The target is a thioredoxin-like fold domain-containing protein.

Target sequence: MSEESEKYEIIMLTQDGCGHCANAKNILKEKIDSGKIIVMDVIKDNQALDLANKYNVRGVPAIILKDKVTQLTESCELSLDGSKIVCKDKEVKL

Starting nanobody (VHH), numbered sequentially along the chain: EVQLVESGGGVVQPGGSLRLSCAASGSPSLFDASAWYRQAPGKQRELVALINETHNTESADSVKGRFTISRVNAKDTVYLQMNSLRPEDTALYYCYMGSPRGPTLEFYWGQGTLVTVSS

Predicted starting complex, target first:
Amino acid sequence: MSEESEKYEIIMLTQDGCGHCANAKNILKEKIDSGKIIVMDVIKDNQALDLANKYNVRGVPAIILKDKVTQLTESCELSLDGSKIVCKDKEVKL
Amino acid sequence: EVQLVESGGGVVQPGGSLRLSCAASGSPSLFDASAWYRQAPGKQRELVALINETHNTESADSVKGRFTISRVNAKDTVYLQMNSLRPEDTALYYCYMGSPRGPTLEFYWGQGTLVTVSS
């Protein structure tokens, strides 16, 4: 596990029936099971829909990344192989 | 550009029935999952029912046995059949559709259709 990712609270927004979401959950299973990545469903979880609206997320899978120290929060994308989180001005290794 | 248009809302008496429709325009001939939500004034929005691409459904406990969600993929349309309506079902009802776009599933909301249940 990357030391870099420990700086962040990580929420993955998903939807049941989304093939890329199912794949991402499978790749990231250990981090999800350990609580390092919190998975929320944009249909079933009101909080997820609220986050999607607040950060202008229109597609899943997507990442809400919150810096544990600064509390700065942004939406990011998960790389196709699940190895990193890609944001506007940075990447975070998982 | 995808737009969702809800229709079928109106005023109905308690115990009555109503069928809502949500049609997608400008876009996908397939969608993964869809849902209906409702929001009454001063209340939190509530998931009413959802249907996945294989037509499996879930409903909120408050509407179970009374409301049925269905979909017709050839029309890019999802429906909500509402039976045994109650005053507490009065709300703005709006739909959600998720549609695959490249490596992601994009999701969309309609503006809603009003259902008023009054005696």
């Amino acid at each position: 596990m990357s030391e870099e990712s420990e700086k962040y609270e990580i929420i993955m927004l998903t939807q049941d029936g989304c093939g890329h979401c199912a794949n991402a959950k499978n790749i990231l299973k250990e981090k999800i099971d350990s609580g390092k990545i919190i998975v929320m469903d944009v249909i079933k979880d009101n909080q997820a829909l609220d986050l999607a609206n607040k950060y202008n997320v229109r597609g899943v899978p997507a990442i809400i990344l919150k810096d544990k120290v600064t509390q700065l929060t942004e939406s990011c994308e998960l790389s196709l192989d699940g190895s990193k989180i890609v944001c506007k001005d940075k990447e975070v290794k998982l | 550009e995808v737009q969702l248009v809800e229709s079928g809302g109106g005023v109905v008496q308690p115990g009555g029935s109503l069928r809502l429709s949500c049609a997608a325009s400008g876009s996908p001939s397939l969608f993964d999952a869809s849902a209906w939500y409702r929001q009454a004034p001063g209340k939190q929005r509530e998931l009413v029912a959802l249907i996945n691409e294989t037509h499996n459904t879930e409903s909120a406990d408050s509407v179970k046995g009374r409301f049925t969600i269905s979909r017709v993929n050839a029309k890019d349309t999802v429906y909500l059949q509402m039976n045994s309506l109650r005053p507490e079902d009065t709300a703005l009802y709006y739909c959600y559709m998720g549609s695959p776009r490249g490596p992601t599933l994009e999701f969309y909301w309609g503006q809603g259709t009003l259902v008023t249940v009054s005696s």

All structures and outcomes described here come from computational prediction, and no binding has been measured.

The first candidate is P103->E + F107->N, both in the binder's CDR3. The P103 backbone hydrogen-bonds to target H20, while F107 lies against target V42, A52 and the V57–V60 loop and pairs backbone to backbone with R58. Predicted affinity decreases sharply. No reliable binding mode emerges, plausibly because a polar amide suits the largely nonpolar site of F107 poorly, although the P103 edit may contribute.

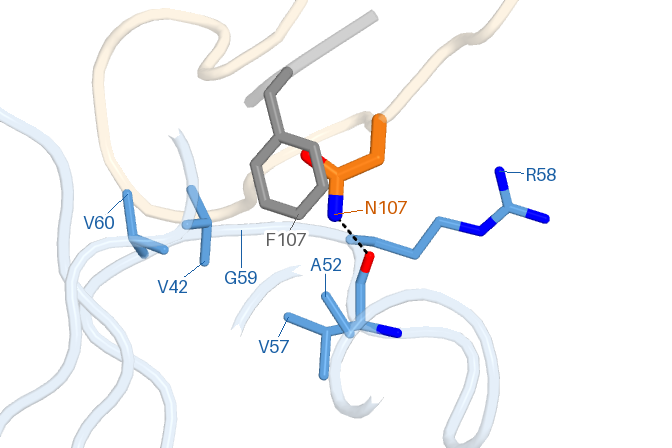
F107->N near target V42, A52 and V57–V60, with the old side chain gray, the new one orange and target residues blue. Throughout, dashed lines are the polar contacts of just the one model drawn; only those that persist from model to model count as bonds in the text.

F107->L, alone, replaces the same ring with a smaller aliphatic group. This candidate ranks far better and becomes the parent sequence. L107 keeps the backbone bond to target R58 and packs against V42, R58 and V60, but no longer against A52, V57 or G59. The shorter contact list does not explain the gain; leucine may simply fit more comfortably beside the paired backbones.

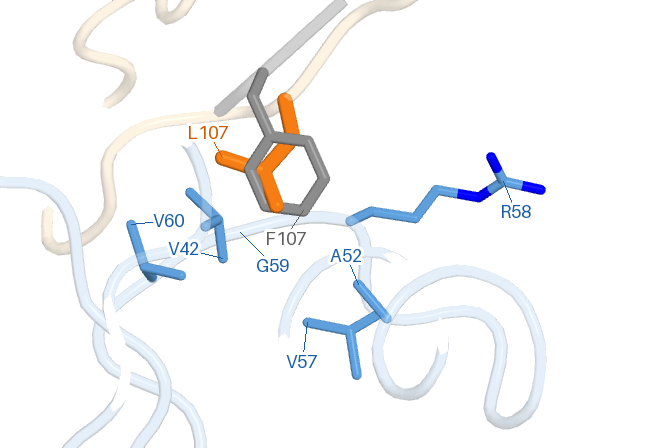
F107->L with target V42, A52 and V57–V60.

L105->Y + L107->M changes both CDR3 leucines. L105 nestles against target Q15, C18 and V60 and shares a backbone hydrogen bond with V60, next to the L107–R58 pairing. The result is much inferior by the score. The model cannot place the binder with confidence. Tyrosine may be too bulky or methionine too flexible, but their effects cannot be separated.

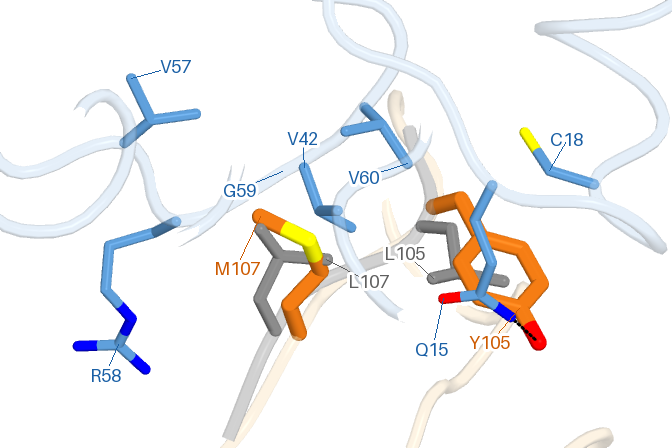
L105->Y and L107->M with target Q15, C18, V42 and V57–V60.

D32->L + E58->W + T104->S spans all three CDRs. Binder D32 grazes target Q15, G17 and C18, E58 forms a salt bridge with target K44, and T104 rests on target G59 and V60. The modelled interface deteriorates markedly. L32 remains peripheral, W58 finds no stable partner, and S104 only brushes target H20 and V60. Binder Y37 and L47 also lose their packing on target I43 and K44, respectively. Removing both a charge pair and the threonine methyl group is a likely cause.

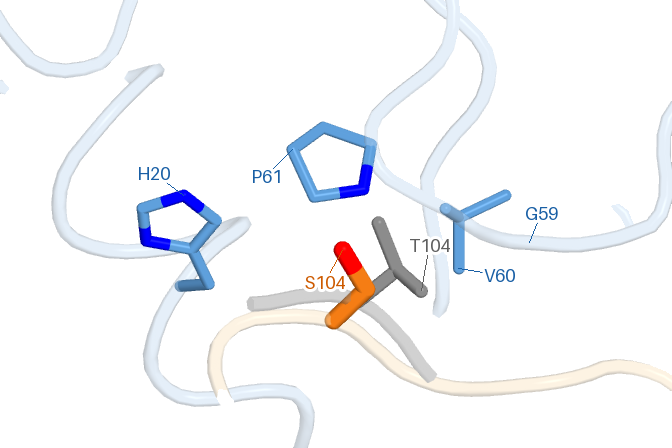
T104->S with target H20 and G59–P61.

The next candidate, Y96->F + G102->L + E106->Y, lies within CDR3. Y96 hydrogen-bonds to target Q15 and packs against Q15 and I43. In this parent, the G102 backbone bonds to target H20, and E106 skims target R58 and G59. A much weaker binder is expected. Its placement is uncertain. Phenylalanine lacks the hydroxyl for bonding to Q15, and leucine may restrict a turn that glycine allows.

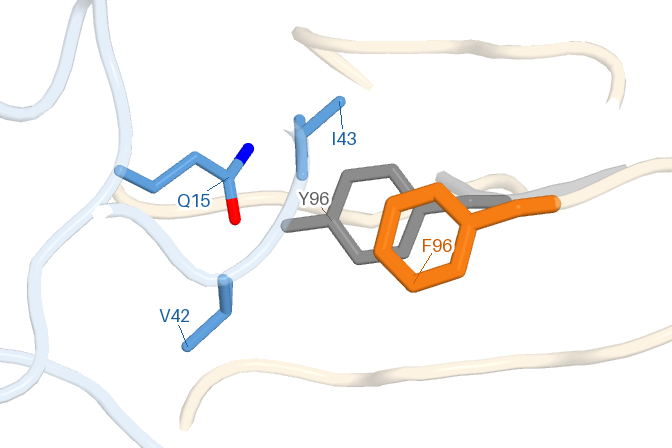
Y96->F with target Q15, V42 and I43.

L105->D + L107->F puts a charge on the residue that covers target Q15, C18 and V60, and restores the original ring beside target V42, R58 and V60. It ranks far worse. Both backbone pairings survive and F107 regains its earlier contacts, but D105 packs only against C18. Binder D32 gains a hydrogen bond to target Q15, while R45 loses its bonds to target N46 and L47 leaves target I43. Reverting position 107 is already known to be unfavorable in the model, and partly burying a carboxylate probably adds to the cost.

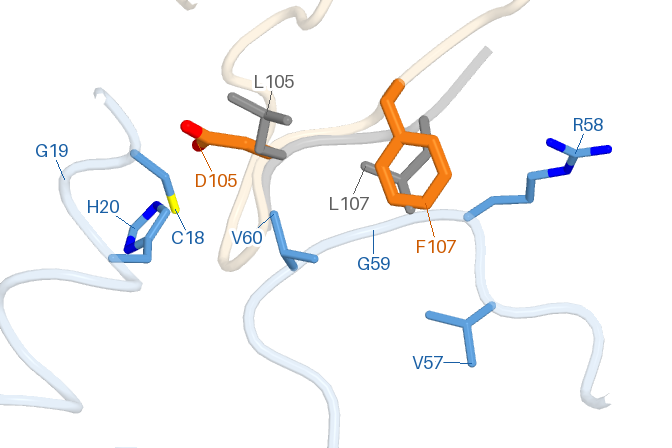
L105->D and L107->F with target C18–H20 and V57–V60.

In L50->F + Y96->F + P103->N, the binder's CDR2 leucine that sits on target I43 and K44 is enlarged. Y96, the partner of target Q15, again loses its hydroxyl, and P103 has only marginal contact with target H20, P61 and L80. Predicted affinity decreases steeply. No dependable complex is obtained. Crowding near I43, loss of the Q15 bond and a looser loop are all possible reasons.

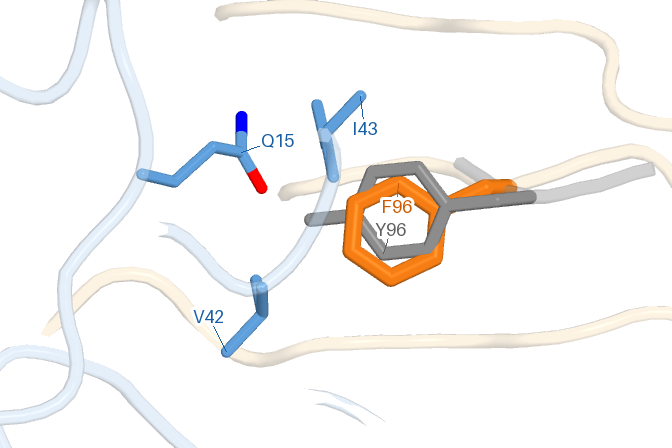
Y96->F beside target Q15, V42 and I43.

Y96->T + P103->Q replaces the binder ring that spans target Q15 and I43, along with the proline at the edge of target H20. By the score, this candidate is greatly inferior. Its orientation on the target is unresolved. Threonine has a hydroxyl but is probably too short to reproduce the reach and packing of tyrosine.

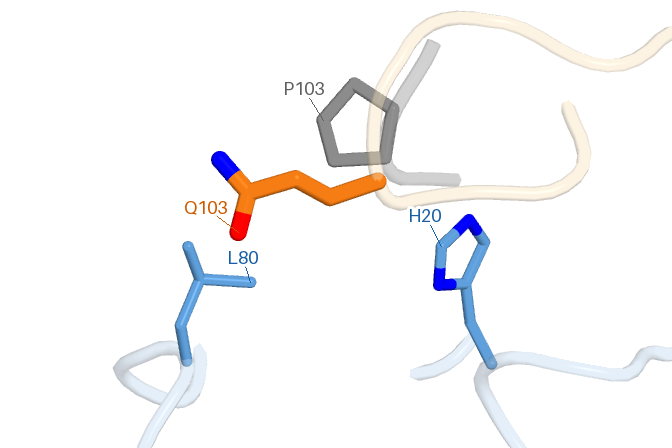
P103->Q with target H20 and L80.

A35->G + G98->N + L105->I alters two lightly engaged binder residues, A35 in CDR1 near target I43 and G98 in CDR3 near target Q15, plus the leucine on target C18 and V60. The candidate is expected to be a far weaker binder. The prediction settles on no convincing arrangement. Isoleucine branches closer to the backbone and could disturb the V60 pairing, though asparagine could equally crowd Q15.

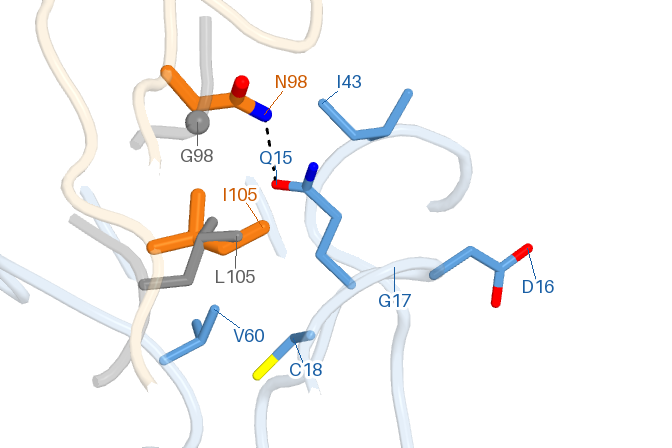
G98->N and L105->I with target Q15–C18, I43 and V60.

Y96->W + E106->S + L107->I enlarges the ring on target Q15 and I43, shortens a side chain that hardly meets target R58 and G59, and reshapes the leucine against target V42 and V60. The modelled interface deteriorates severely. No trustworthy contacts can be read from it. Positions 96 and 107 stay hydrophobic, so their shape may matter, but the serine edit is not excluded.

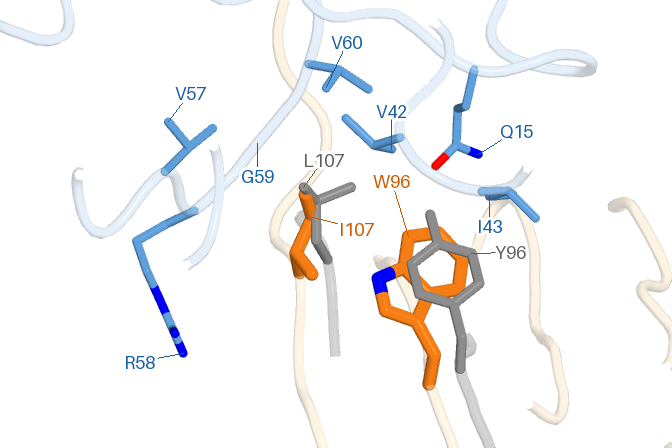
Y96->W and L107->I with target Q15, V42, I43 and V57–V60.

E53->R + Y96->A + L105->Q reverses a CDR2 charge in glancing contact with target G17 and changes the two CDR3 residues that pack against target Q15. This combination ranks much worse. The binder has no well-defined position, probably because alanine removes the ring from target I43 while glutamine brings a polar group to target C18 and V60.

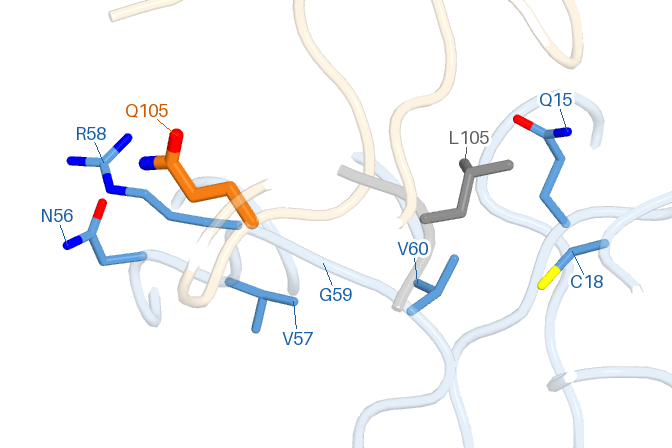
L105->Q, overlaid on the parent's pose, with target Q15, C18 and N56–V60.

Y96->Q is a single edit of the binder tyrosine that bonds to target Q15 and packs on Q15 and I43. Predicted affinity decreases substantially. Q96 still hydrogen-bonds to Q15, but the packing is gone. Binder R45 also loses a bond to the target N46 backbone and L107 leaves target V42, while P103 gains contact with target L80. A hydrogen bond alone appears insufficient here, which suggests that the ring itself helps seat the binder.

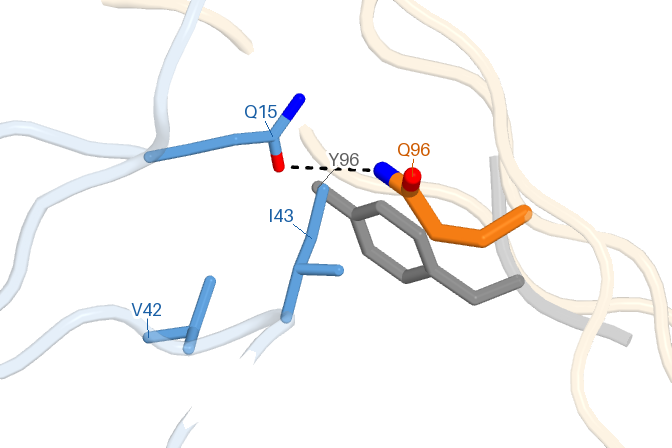
Y96->Q with target Q15, V42 and I43.

L107->N swaps the binder leucine against target V42, R58 and V60 for a polar residue of similar size. The candidate is far inferior by the score. No reliable docking results. Because the edit stands alone, it supports the inference from the first candidate that this site needs a nonpolar side chain.

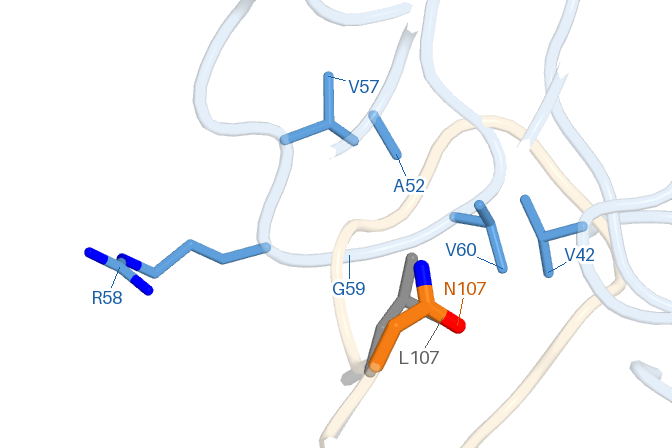
L107->N, overlaid on the parent's pose, with target V42, A52 and V57–V60.

D32->L + A33->G edits the rim of CDR1, where D32 lightly touches target Q15, G17 and C18, and A33 lightly touches target Q15 and I43. It ranks far worse. Both new residues remain marginal, while binder R45 loses a hydrogen bond to target N46 and L47 loses contact with target K44. The local contacts do not account for so large a drop; altered loop shape is one possibility.

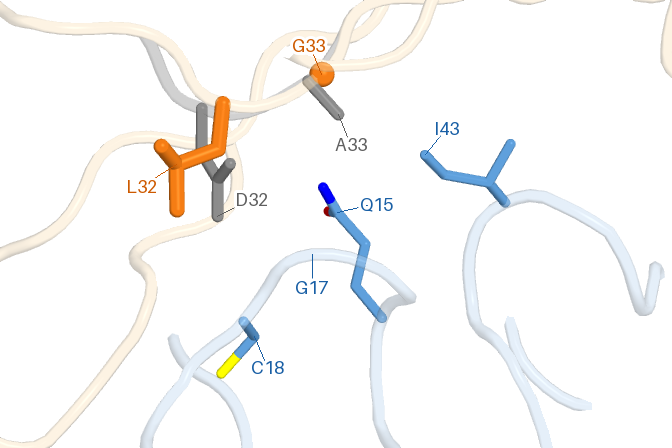
D32->L and A33->G with target Q15, G17, C18 and I43.

E58->Q + Y96->F removes the binder charge paired with target K44 and the hydroxyl directed at target Q15, while nearly preserving both shapes. A considerably weaker binder is expected. The model offers no credible complex. One or both polar interactions probably matter. Every candidate containing F96 has fared poorly, but always alongside other edits.

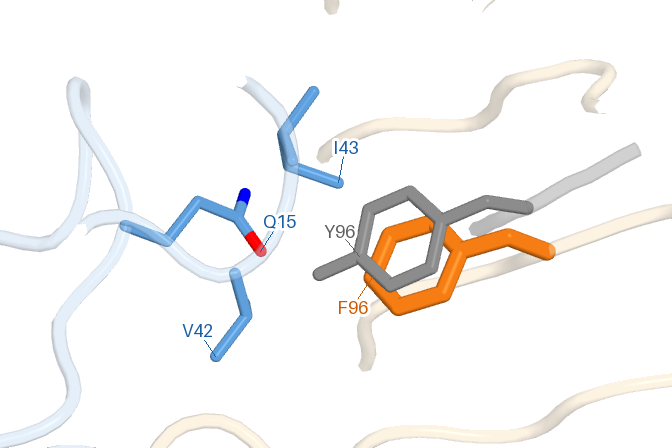
Y96->F near target Q15, V42 and I43.

P100->E + T104->V changes a CDR3 proline with no lasting target contact and the threonine resting on target G59 and V60. The modelled interface improves, and this candidate becomes the parent sequence. E100 hydrogen-bonds to the target G19 backbone and V104 keeps the threonine's packing, although L107 loses contact with target V42. The gain may come from the new bond, from a methyl group suiting V60 better than a hydroxyl does, or from both.

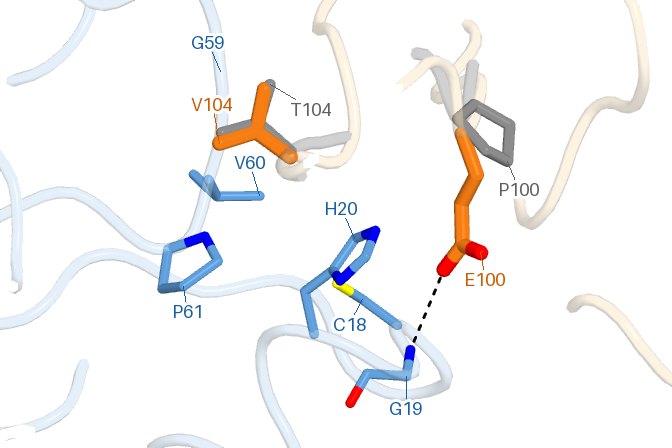
P100->E and T104->V with target C18–H20 and G59–P61.

G98->S + R101->G + P103->V remodels the same loop. Binder G98 just reaches target Q15, R101 has no persistent partner, and the P103 backbone bonds to target H20 in this parent. Predicted affinity increases, and the edits are kept. S98 hydrogen-bonds to Q15, G101 stays free of the target, and V103 only grazes H20. Binder E100 trades its G19 bond for bonding and packing with H20, and L107 gains target G59, while L47 and L50 lose packing on target K44. A more flexible loop may let the polar groups settle against Q15 and H20, but no single edit can be credited.

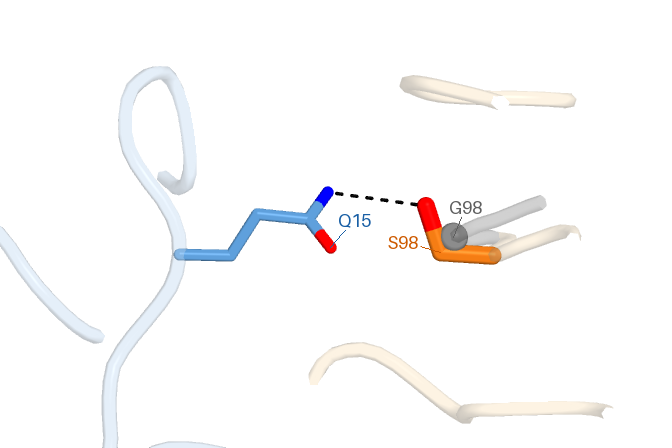
G98->S with target Q15.

This candidate is the best overall. It carries G98->S + P100->E + R101->G + P103->V + T104->V + F107->L, ranks far better than the starting nanobody, and has a confidently predicted interface.

Final sequence: EVQLVESGGGVVQPGGSLRLSCAASGSPSLFDASAWYRQAPGKQRELVALINETHNTESADSVKGRFTISRVNAKDTVYLQMNSLRPEDTALYYCYMSSEGGVVLELYWGQGTLVTVSS

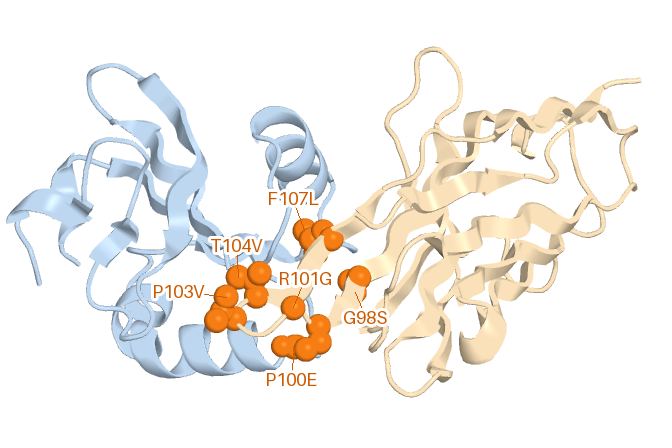
The final complex, with the target pale blue, the binder pale orange and side chains that differ from the start as orange spheres.

The predictions favor a CDR3 that pairs its backbone with target R58 and V60 and covers that loop with medium-sized nonpolar side chains: valine at 104 and leucines at 105 and 107. At 107, leucine outranks both phenylalanine and asparagine in single edits. No replacement of L105 is favored, although each is tested with other changes.

Around target Q15 and I43, the model prefers tyrosine at binder position 96, which offers both a ring and a hydroxyl. In the best design, binder D32 and S98 also bond to Q15, and E100 and the G102 backbone engage target H20. Binder Y37, L47 and L50 cover target I43, while Y37, R45 and W109 cover target L49. Acidic binder residues meet the target's basic ones, E58 with K44 and E1 with R58.

The changes to avoid, on these predictions, are a polar residue or a return to phenylalanine at 107 and loss of the ring at 96. Combinations that alter L105, remove the E58 charge or place leucine at 32 are also disfavored. The CDR3 stretch from 98 to 104 shows the most room for change.